Side-chain replacements in an antibody Fv modelled against a bacterial NIPSNAP domain-containing protein

A lysine projects from a helix of the target, a bacterial NIPSNAP domain-containing protein, into a cluster of acidic side chains on the antibody's heavy chain. Around it lies a mostly helical site rich in charged residues. All structures and outcomes described here are computed, and no affinity has been measured.

Target sequence: MLHLMYLLKPTQKAHLDMTAFWHWVEKRDEWFYRTLEMTGERRWYVRTIGDNVHCLEHYVTFADEAAWGQYRSAVSKLCKDPEWEKIRTEQSLWWEILDSSLLNDAPFIVNLRK

Starting Fv: VH: QVQLQESGAEVMKPGASVKISCKATGYTFTGYWMEWVKQRPGHGLEWIGEINPRSGSTYYNEKFKGKATFTADTSSNTAYMQLSSLTSEDSAVYYCARDSFVMDYWGQGTTLTVSS VL: DIELTQSPATLSVTPGDSVSLSCRASQSVLTNLHWYQQKSHESPRLLIKYASTLESGIPSRFSGSGSGTDFTLSINSVETEDFGMYFCQQNDLLPYTFGGGTKLEIK

Modelled complex:
Amino acid sequence: MLHLMYLLKPTQKAHLDMTAFWHWVEKRDEWFYRTLEMTGERRWYVRTIGDNVHCLEHYVTFADEAAWGQYRSAVSKLCKDPEWEKIRTEQSLWWEILDSSLLNDAPFIVNLRK
Amino acid sequence: QVQLQESGAEVMKPGASVKISCKATGYTFTGYWMEWVKQRPGHGLEWIGEINPRSGSTYYNEKFKGKATFTADTSSNTAYMQLSSLTSEDSAVYYCARDSFVMDYWGQGTTLTVSS
Amino acid sequence: DIELTQSPATLSVTPGDSVSLSCRASQSVLTNLHWYQQKSHESPRLLIKYASTLESGIPSRFSGSGSGTDFTLSINSVETEDFGMYFCQQNDLLPYTFGGGTKLEIK
């Protein structure tokens, strides 16, 4: 199983009204993934201690590398739609993407937990 | 084809409660927020609030907190708005509207008349 | 709350005229400003989304412009089916708000 992670830093606009920010995040989550059927479970976390306190961590899973490839292709096609792309790029008003990572399950952890 | 079918007109007495329904067809009900809007004659449009049918999350305009309550039934693809402690100020047309960053489809409206 | 002020309140025109309707926000809503048409005894209909994007199925004689606080809906060569109420609406900040409307009527 693959895990895509985003590390997201809320902007000054977001900090001025965190209720509006979380409302926007919730709306965007439904909108972004609505047609992306190759995605699995989605999770949202806020960092509370350590580096990047108050940044968000967002995780989405994929069953395998084929699902990941389908996701990349689907998003690439959506970006060619001017309306979708306008809404997608609005994200820069609310957060900055600090990092992204693609993770595999550790081989021994996957086998032991089944 | 996307459709939002609201329940029929209501005539109610002051102090009563009413529940207005909005049945969604032609799209994935849980993929879109549902908005509720009030229109009084000569007063234009007022946003009451919204519900996310998937999560159950709700947001209310402060003017309607305690007045309006939203629910959604994903088994029947129906959103509900309950209005409590009705007064003549609640006489209006009430719309539901589907939302994903814009209210693109609207119900036909439910006329509520509150009279003694 | 973000107040939307529409002007004029009423526009009386002859079919074939070109018109502009104004919506002013009390603070910036960026491009999160949408336009609706409501004909007599009908529900609102989305015309323009995100200030300037024409909704599918809406005639090209409608157009929108603006960003921030000042927005314009333009109708090039008004047709008889265009008479009715026009509302602007913002969804940049809660609570969502509507303008008071502009009535487009036949002269």

Residues are numbered sequentially along each chain. The lysine is target K27, which initially forms salt bridges with heavy E35, E50 and D99, while heavy F101 lies against it and target W24, R28, W31 and I87. The light chain meets target H23 and the stretch from E83 to L93. Each variant is built on the running best, at first the starting Fv, and compared with it.

1. Predicted binding to the target under light L30N is preserved. In CDR-L1, the leucine rests against target L93, whereas the polar asparagine finds no lasting partner. Elsewhere, the backbones of heavy G31 and light Y50 gain hydrogen bonds to target R34 and K86, respectively, and heavy W33 meets target H23. The lost hydrophobic contact may be minor, or offset by these gains. The starting Fv remains the running best.

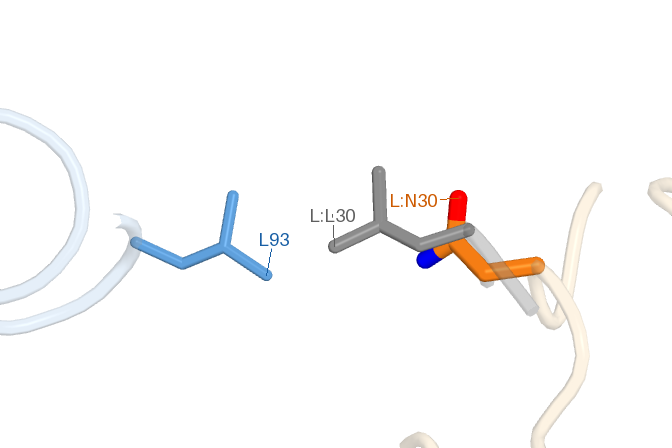
Light L30N beside target L93, with the old side chain in gray, the new one in orange and target residues in blue. In every panel, a dashed line is a polar contact in that particular model; only those that persist from model to model count as bonds in the text.

2. The modelled grip of the variant combining heavy Y59W, light N32D and light L93F neither tightens nor loosens. In CDR-H2, tryptophan retains the tyrosine's contact with target H23 and hydrogen bond to E26, and also reaches T19. Light D32 puts a negative charge near target E90, and light F93 loses the leucine's faint contact with target D17. Small gains and penalties could be cancelling, but they cannot be separated here. None of these replacements is kept.

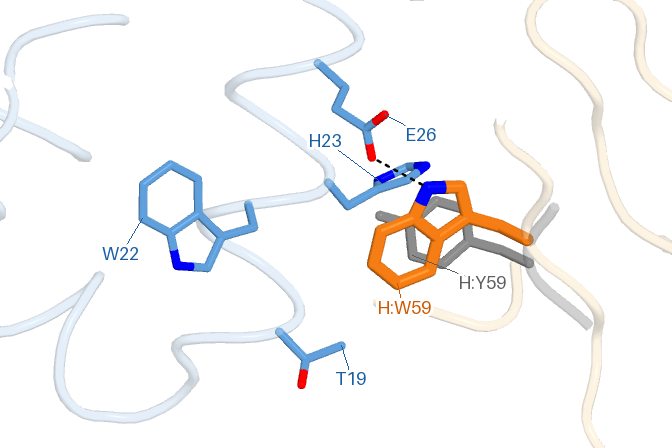
Heavy Y59W with target T19, W22, H23 and E26.

3. In the light T31D variant, the computed bond with the target is stronger than in the running best. The CDR-L1 threonine's hydrogen bond to target K86 gives way to a salt bridge. Firmer engagement of this lysine probably outweighs the cost of bringing a carboxylate near target E90. This variant becomes the running best.

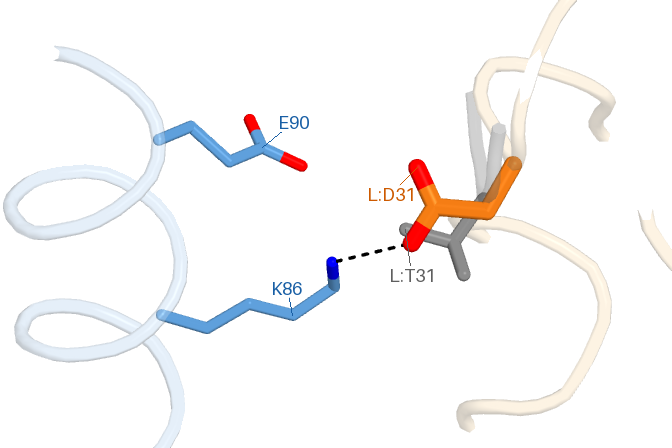
Light T31D with target K86 and E90.

4. Introducing heavy Y32L gives a predicted decline in binding. Both side chains lie against target R34 from CDR-H1, but with leucine the hydrogen bond from heavy S100 to that arginine disappears. A flat aromatic ring may hold the guanidinium group in position better than a branched aliphatic chain does. The tyrosine is retained.

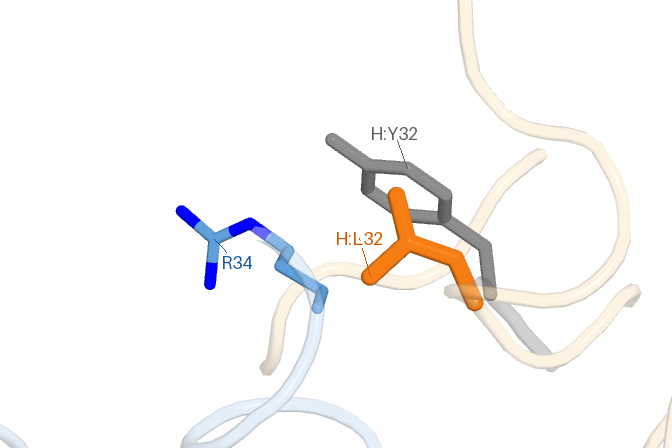
Heavy Y32L with target R34.

5. Following heavy Y32P, the target is expected to be bound far worse than by the running best. Proline leaves target R34 and contacts E30 instead. Heavy R54 loses its packing and salt bridge with target E30, and heavy Y59 its hydrogen bond to target E26. New hydrogen bonds from heavy N52 and S55 to target E26, and a contact between heavy W33 and target H23, evidently do not compensate. Besides removing the aromatic ring, proline restricts the backbone and may distort the loop. It is discarded.

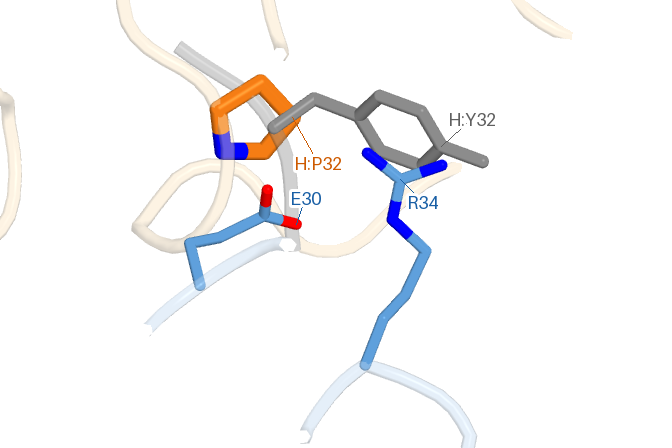
Heavy Y32P with target E30 and R34.

6. For heavy S57N, the model indicates unaltered binding to the target. Serine in CDR-H2 already donates a hydrogen bond to target E26; asparagine does the same and adds some packing against it. Either small polar side chain appears sufficient, and the running best stands.

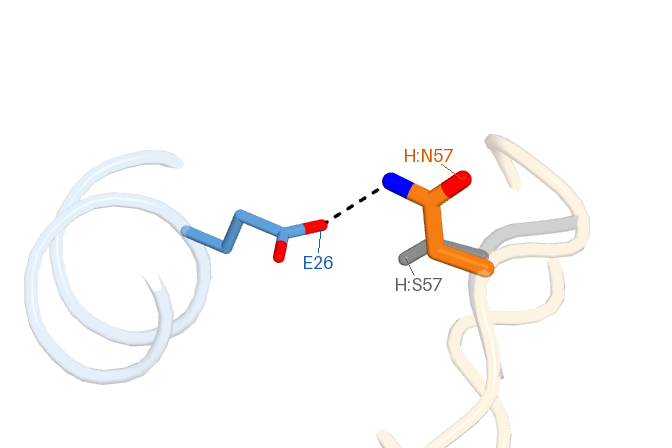
Heavy S57N with target E26.

7. Predicted binding under heavy W33F is improved. Phenylalanine keeps the tryptophan's packing against target E26 and K27, so the clearest change occurs beyond CDR-H1. Heavy N52, in CDR-H2, now lies against target E26 and forms hydrogen bonds to both E26 and E30. The smaller ring plausibly lets the asparagine approach these glutamates while still covering the lysine. The replacement is carried forward alongside light T31D.

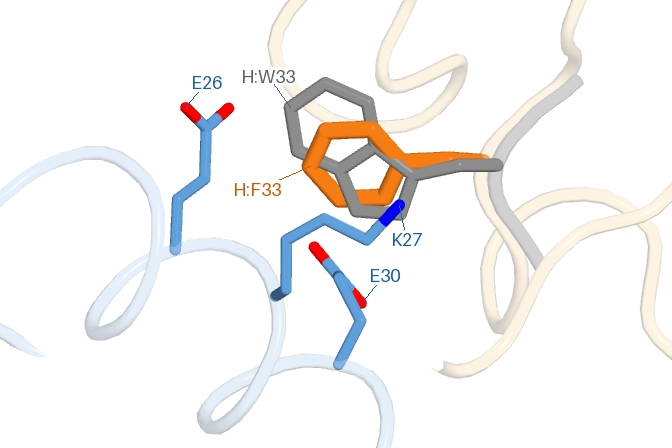
Heavy W33F with target E26, K27 and E30.

8. With heavy G31H, heavy M103I and light L93G together, the modelled grip on the target tightens. The CDR-H1 glycine only grazes target E30 and R34, whereas histidine lies against R34 and forms a hydrogen bond to its backbone. Heavy position 103 in CDR-H3 makes no persistent target contact before or after, and light G93 in CDR-L3 gives up a marginal one with target D17. The histidine supplies the visible new interactions, but no variant isolates its contribution. All three replacements enter the running best.

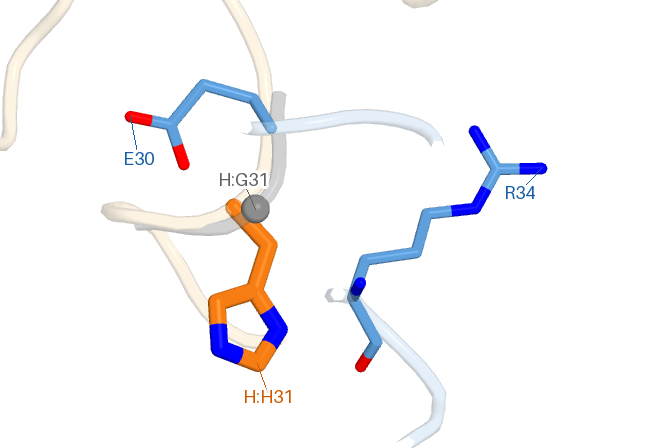
Heavy G31H with target E30 and R34.

9. In the variant carrying heavy Y32Q, heavy F33H and light L94Y, the computed bond with the target is far weaker than in the running best. Heavy Q32 scarcely reaches target R34. Heavy H33 still touches target K27 but loses the phenylalanine's contacts with E26 and E30. Heavy E35 also loses its salt bridge to target K27, and heavy N52 its hold on target E30. Light Y94 keeps target H23 and adds A20, while heavy Y59 and light L30 pick up target T19 and L93, respectively. These outlying gains seem a poor exchange for central contacts, although the loss cannot be assigned to any one replacement. The set is rejected.

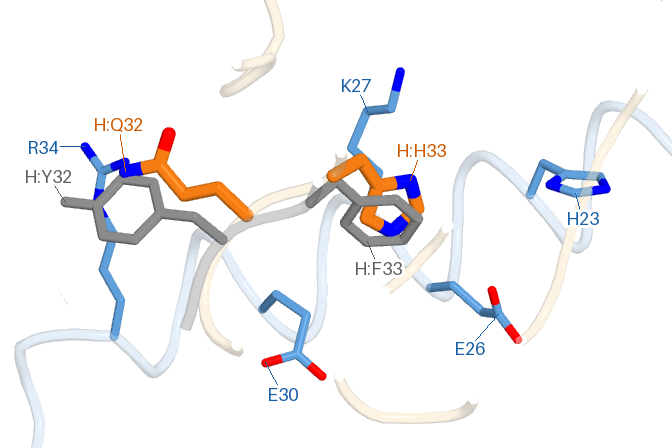
Heavy F33H and Y32Q with target H23, E26, K27, E30 and R34.

10. Introducing heavy E50F produces a steep predicted decline in binding. The CDR-H2 glutamate forms a salt bridge with target K27 and a hydrogen bond to H23; phenylalanine merely lies against H23. Heavy Y59 also loses target H23 and E26 and meets T19 instead. Other gains, including a salt bridge from light D92 to target K13, do not make up the difference. A bulky nonpolar group probably both deprives the enclosed lysine of a countercharge and displaces its neighbours. The glutamate stays.

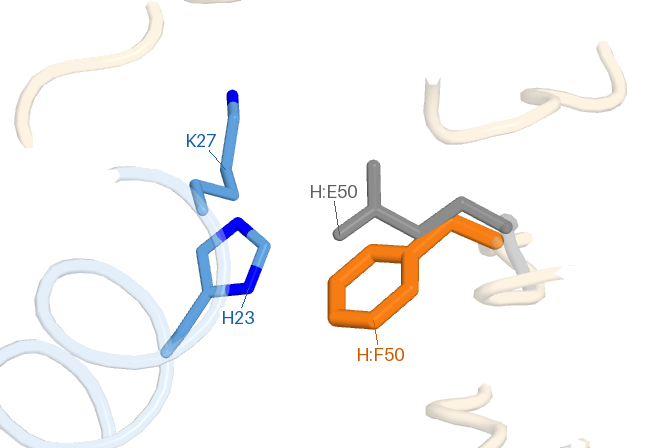
Heavy E50F with target H23 and K27.

11. Following heavy N52Y, the target is expected to be bound much less well than by the running best. Tyrosine still lies against target E26 and E30 and keeps the hydrogen bond to E30, but the one to E26 is lost. Heavy F33 no longer touches target E30, and the salt bridge between heavy E35 and target K27 breaks. The large ring may crowd a space suited to a compact amide. Asparagine is retained.

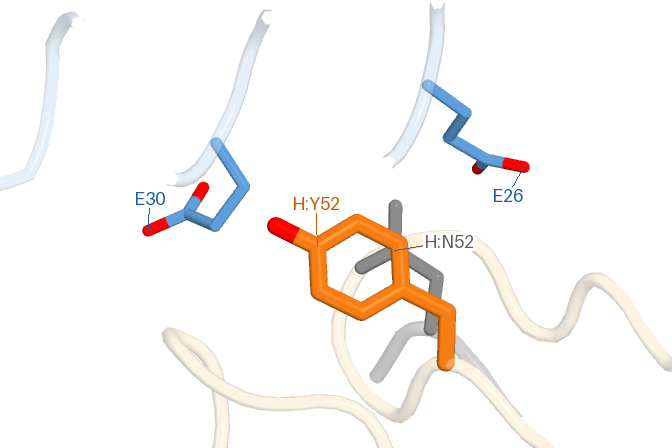
Heavy N52Y with target E26 and E30.

12. The model's output for light N32S is essentially unaltered binding. The CDR-L1 asparagine only brushes target K86 and E90, and serine makes no stable contact. Packing against target E83 passes from light K49 to light T53. Little appears to depend on the asparagine's contacts, and the running best is unchanged.

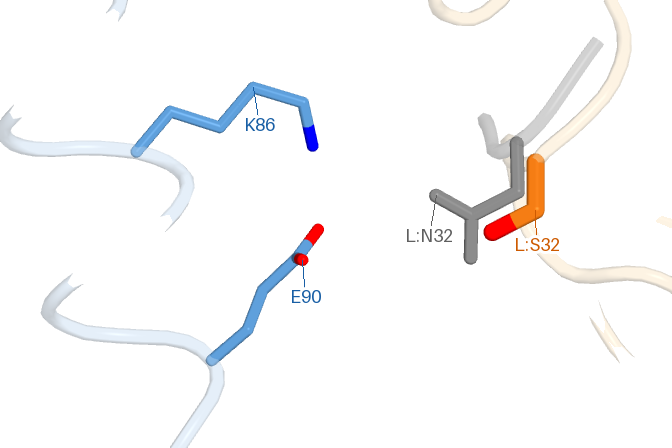
Light N32S with target K86 and E90.

13. Predicted binding under light Y50K is preserved. The CDR-L2 tyrosine spreads over target E83, K86 and I87, while lysine gives up this packing for a salt bridge with E90. Light T53 again takes over from light K49 in packing against target E83. The charge pair seems roughly to repay the lost surface contact. Without a gain, the replacement is not adopted.

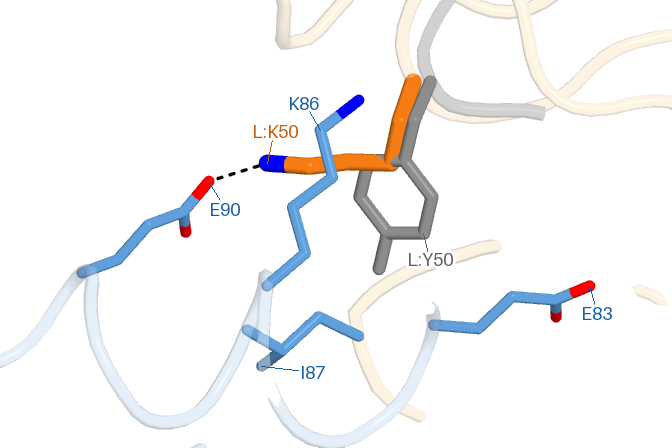
Light Y50K with target E83, K86, I87 and E90.

14. The modelled grip of the light D31Q variant neither tightens nor loosens. Glutamine exchanges the salt bridge to target K86 for a hydrogen bond and packing, and removes the like charge near target E90. Together with variant 3, this suggests that engaging K86 well does not require a negative charge. The aspartate remains.

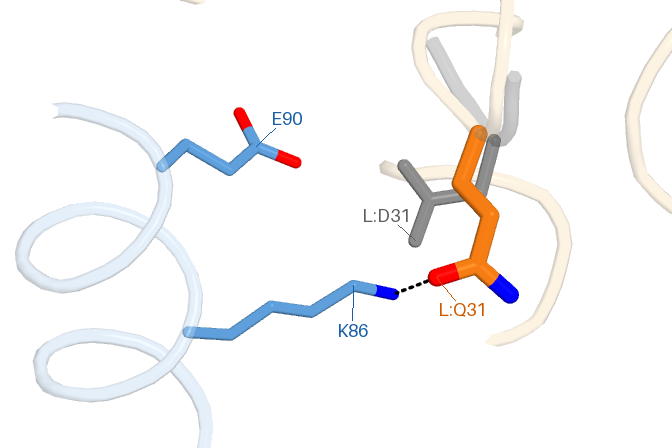
Light D31Q with target K86 and E90.

15. In the heavy T30Q variant, the computed bond with the target is about as strong as in the running best. At this edge of CDR-H1, both threonine and glutamine make only glancing contact with target E30. The longer side chain apparently finds nothing further to hold, and it is not kept.

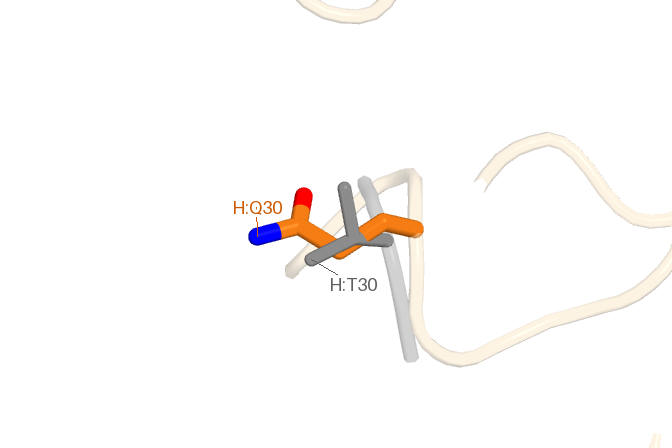
Close-up of heavy T30Q, with no target residue near enough to be drawn.

The best design overall is variant 8, which carries heavy G31H, W33F and M103I with light T31D and L93G. It is predicted to bind far better than the starting Fv, and its interface is modelled with confidence.

Final Fv: VH: QVQLQESGAEVMKPGASVKISCKATGYTFTHYFMEWVKQRPGHGLEWIGEINPRSGSTYYNEKFKGKATFTADTSSNTAYMQLSSLTSEDSAVYYCARDSFVIDYWGQGTTLTVSS VL: DIELTQSPATLSVTPGDSVSLSCRASQSVLDNLHWYQQKSHESPRLLIKYASTLESGIPSRFSGSGSGTDFTLSINSVETEDFGMYFCQQNDGLPYTFGGGTKLEIK

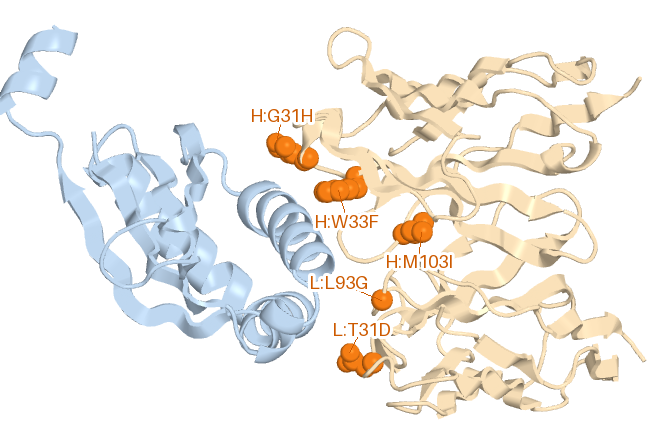
The final complex, with the target in pale blue, the binder in pale orange and side chains that differ from the start as orange spheres.

Against this target, the predictions favor an acidic pocket for K27, formed by heavy E35, E50 and D99 and flanked by the rings of heavy F33 and F101. Of these, only positions 33 and 50 were varied: phenylalanine is preferred to tryptophan at the former, and glutamate to phenylalanine at the latter. Target E26 and E30 are best met by compact hydrogen-bond donors, notably heavy N52, with heavy S55, S57, Y59 and R54 also contacting them. At target R34, the predictions favor the aromatic heavy Y32; heavy H31 adds contact there, though its benefit is seen only in combination. Target K86 is served about equally by aspartate or glutamine at light 31, and less well by threonine.

Light positions 30, 32 and 50 and heavy positions 30 and 57 tolerate the replacements tried, without predicted gain. The changes to avoid are leucine or proline at heavy 32, bulky aromatics at heavy 50 or 52, and combinations that gain peripheral contacts while loosening the hold on target K27, E30 and R34.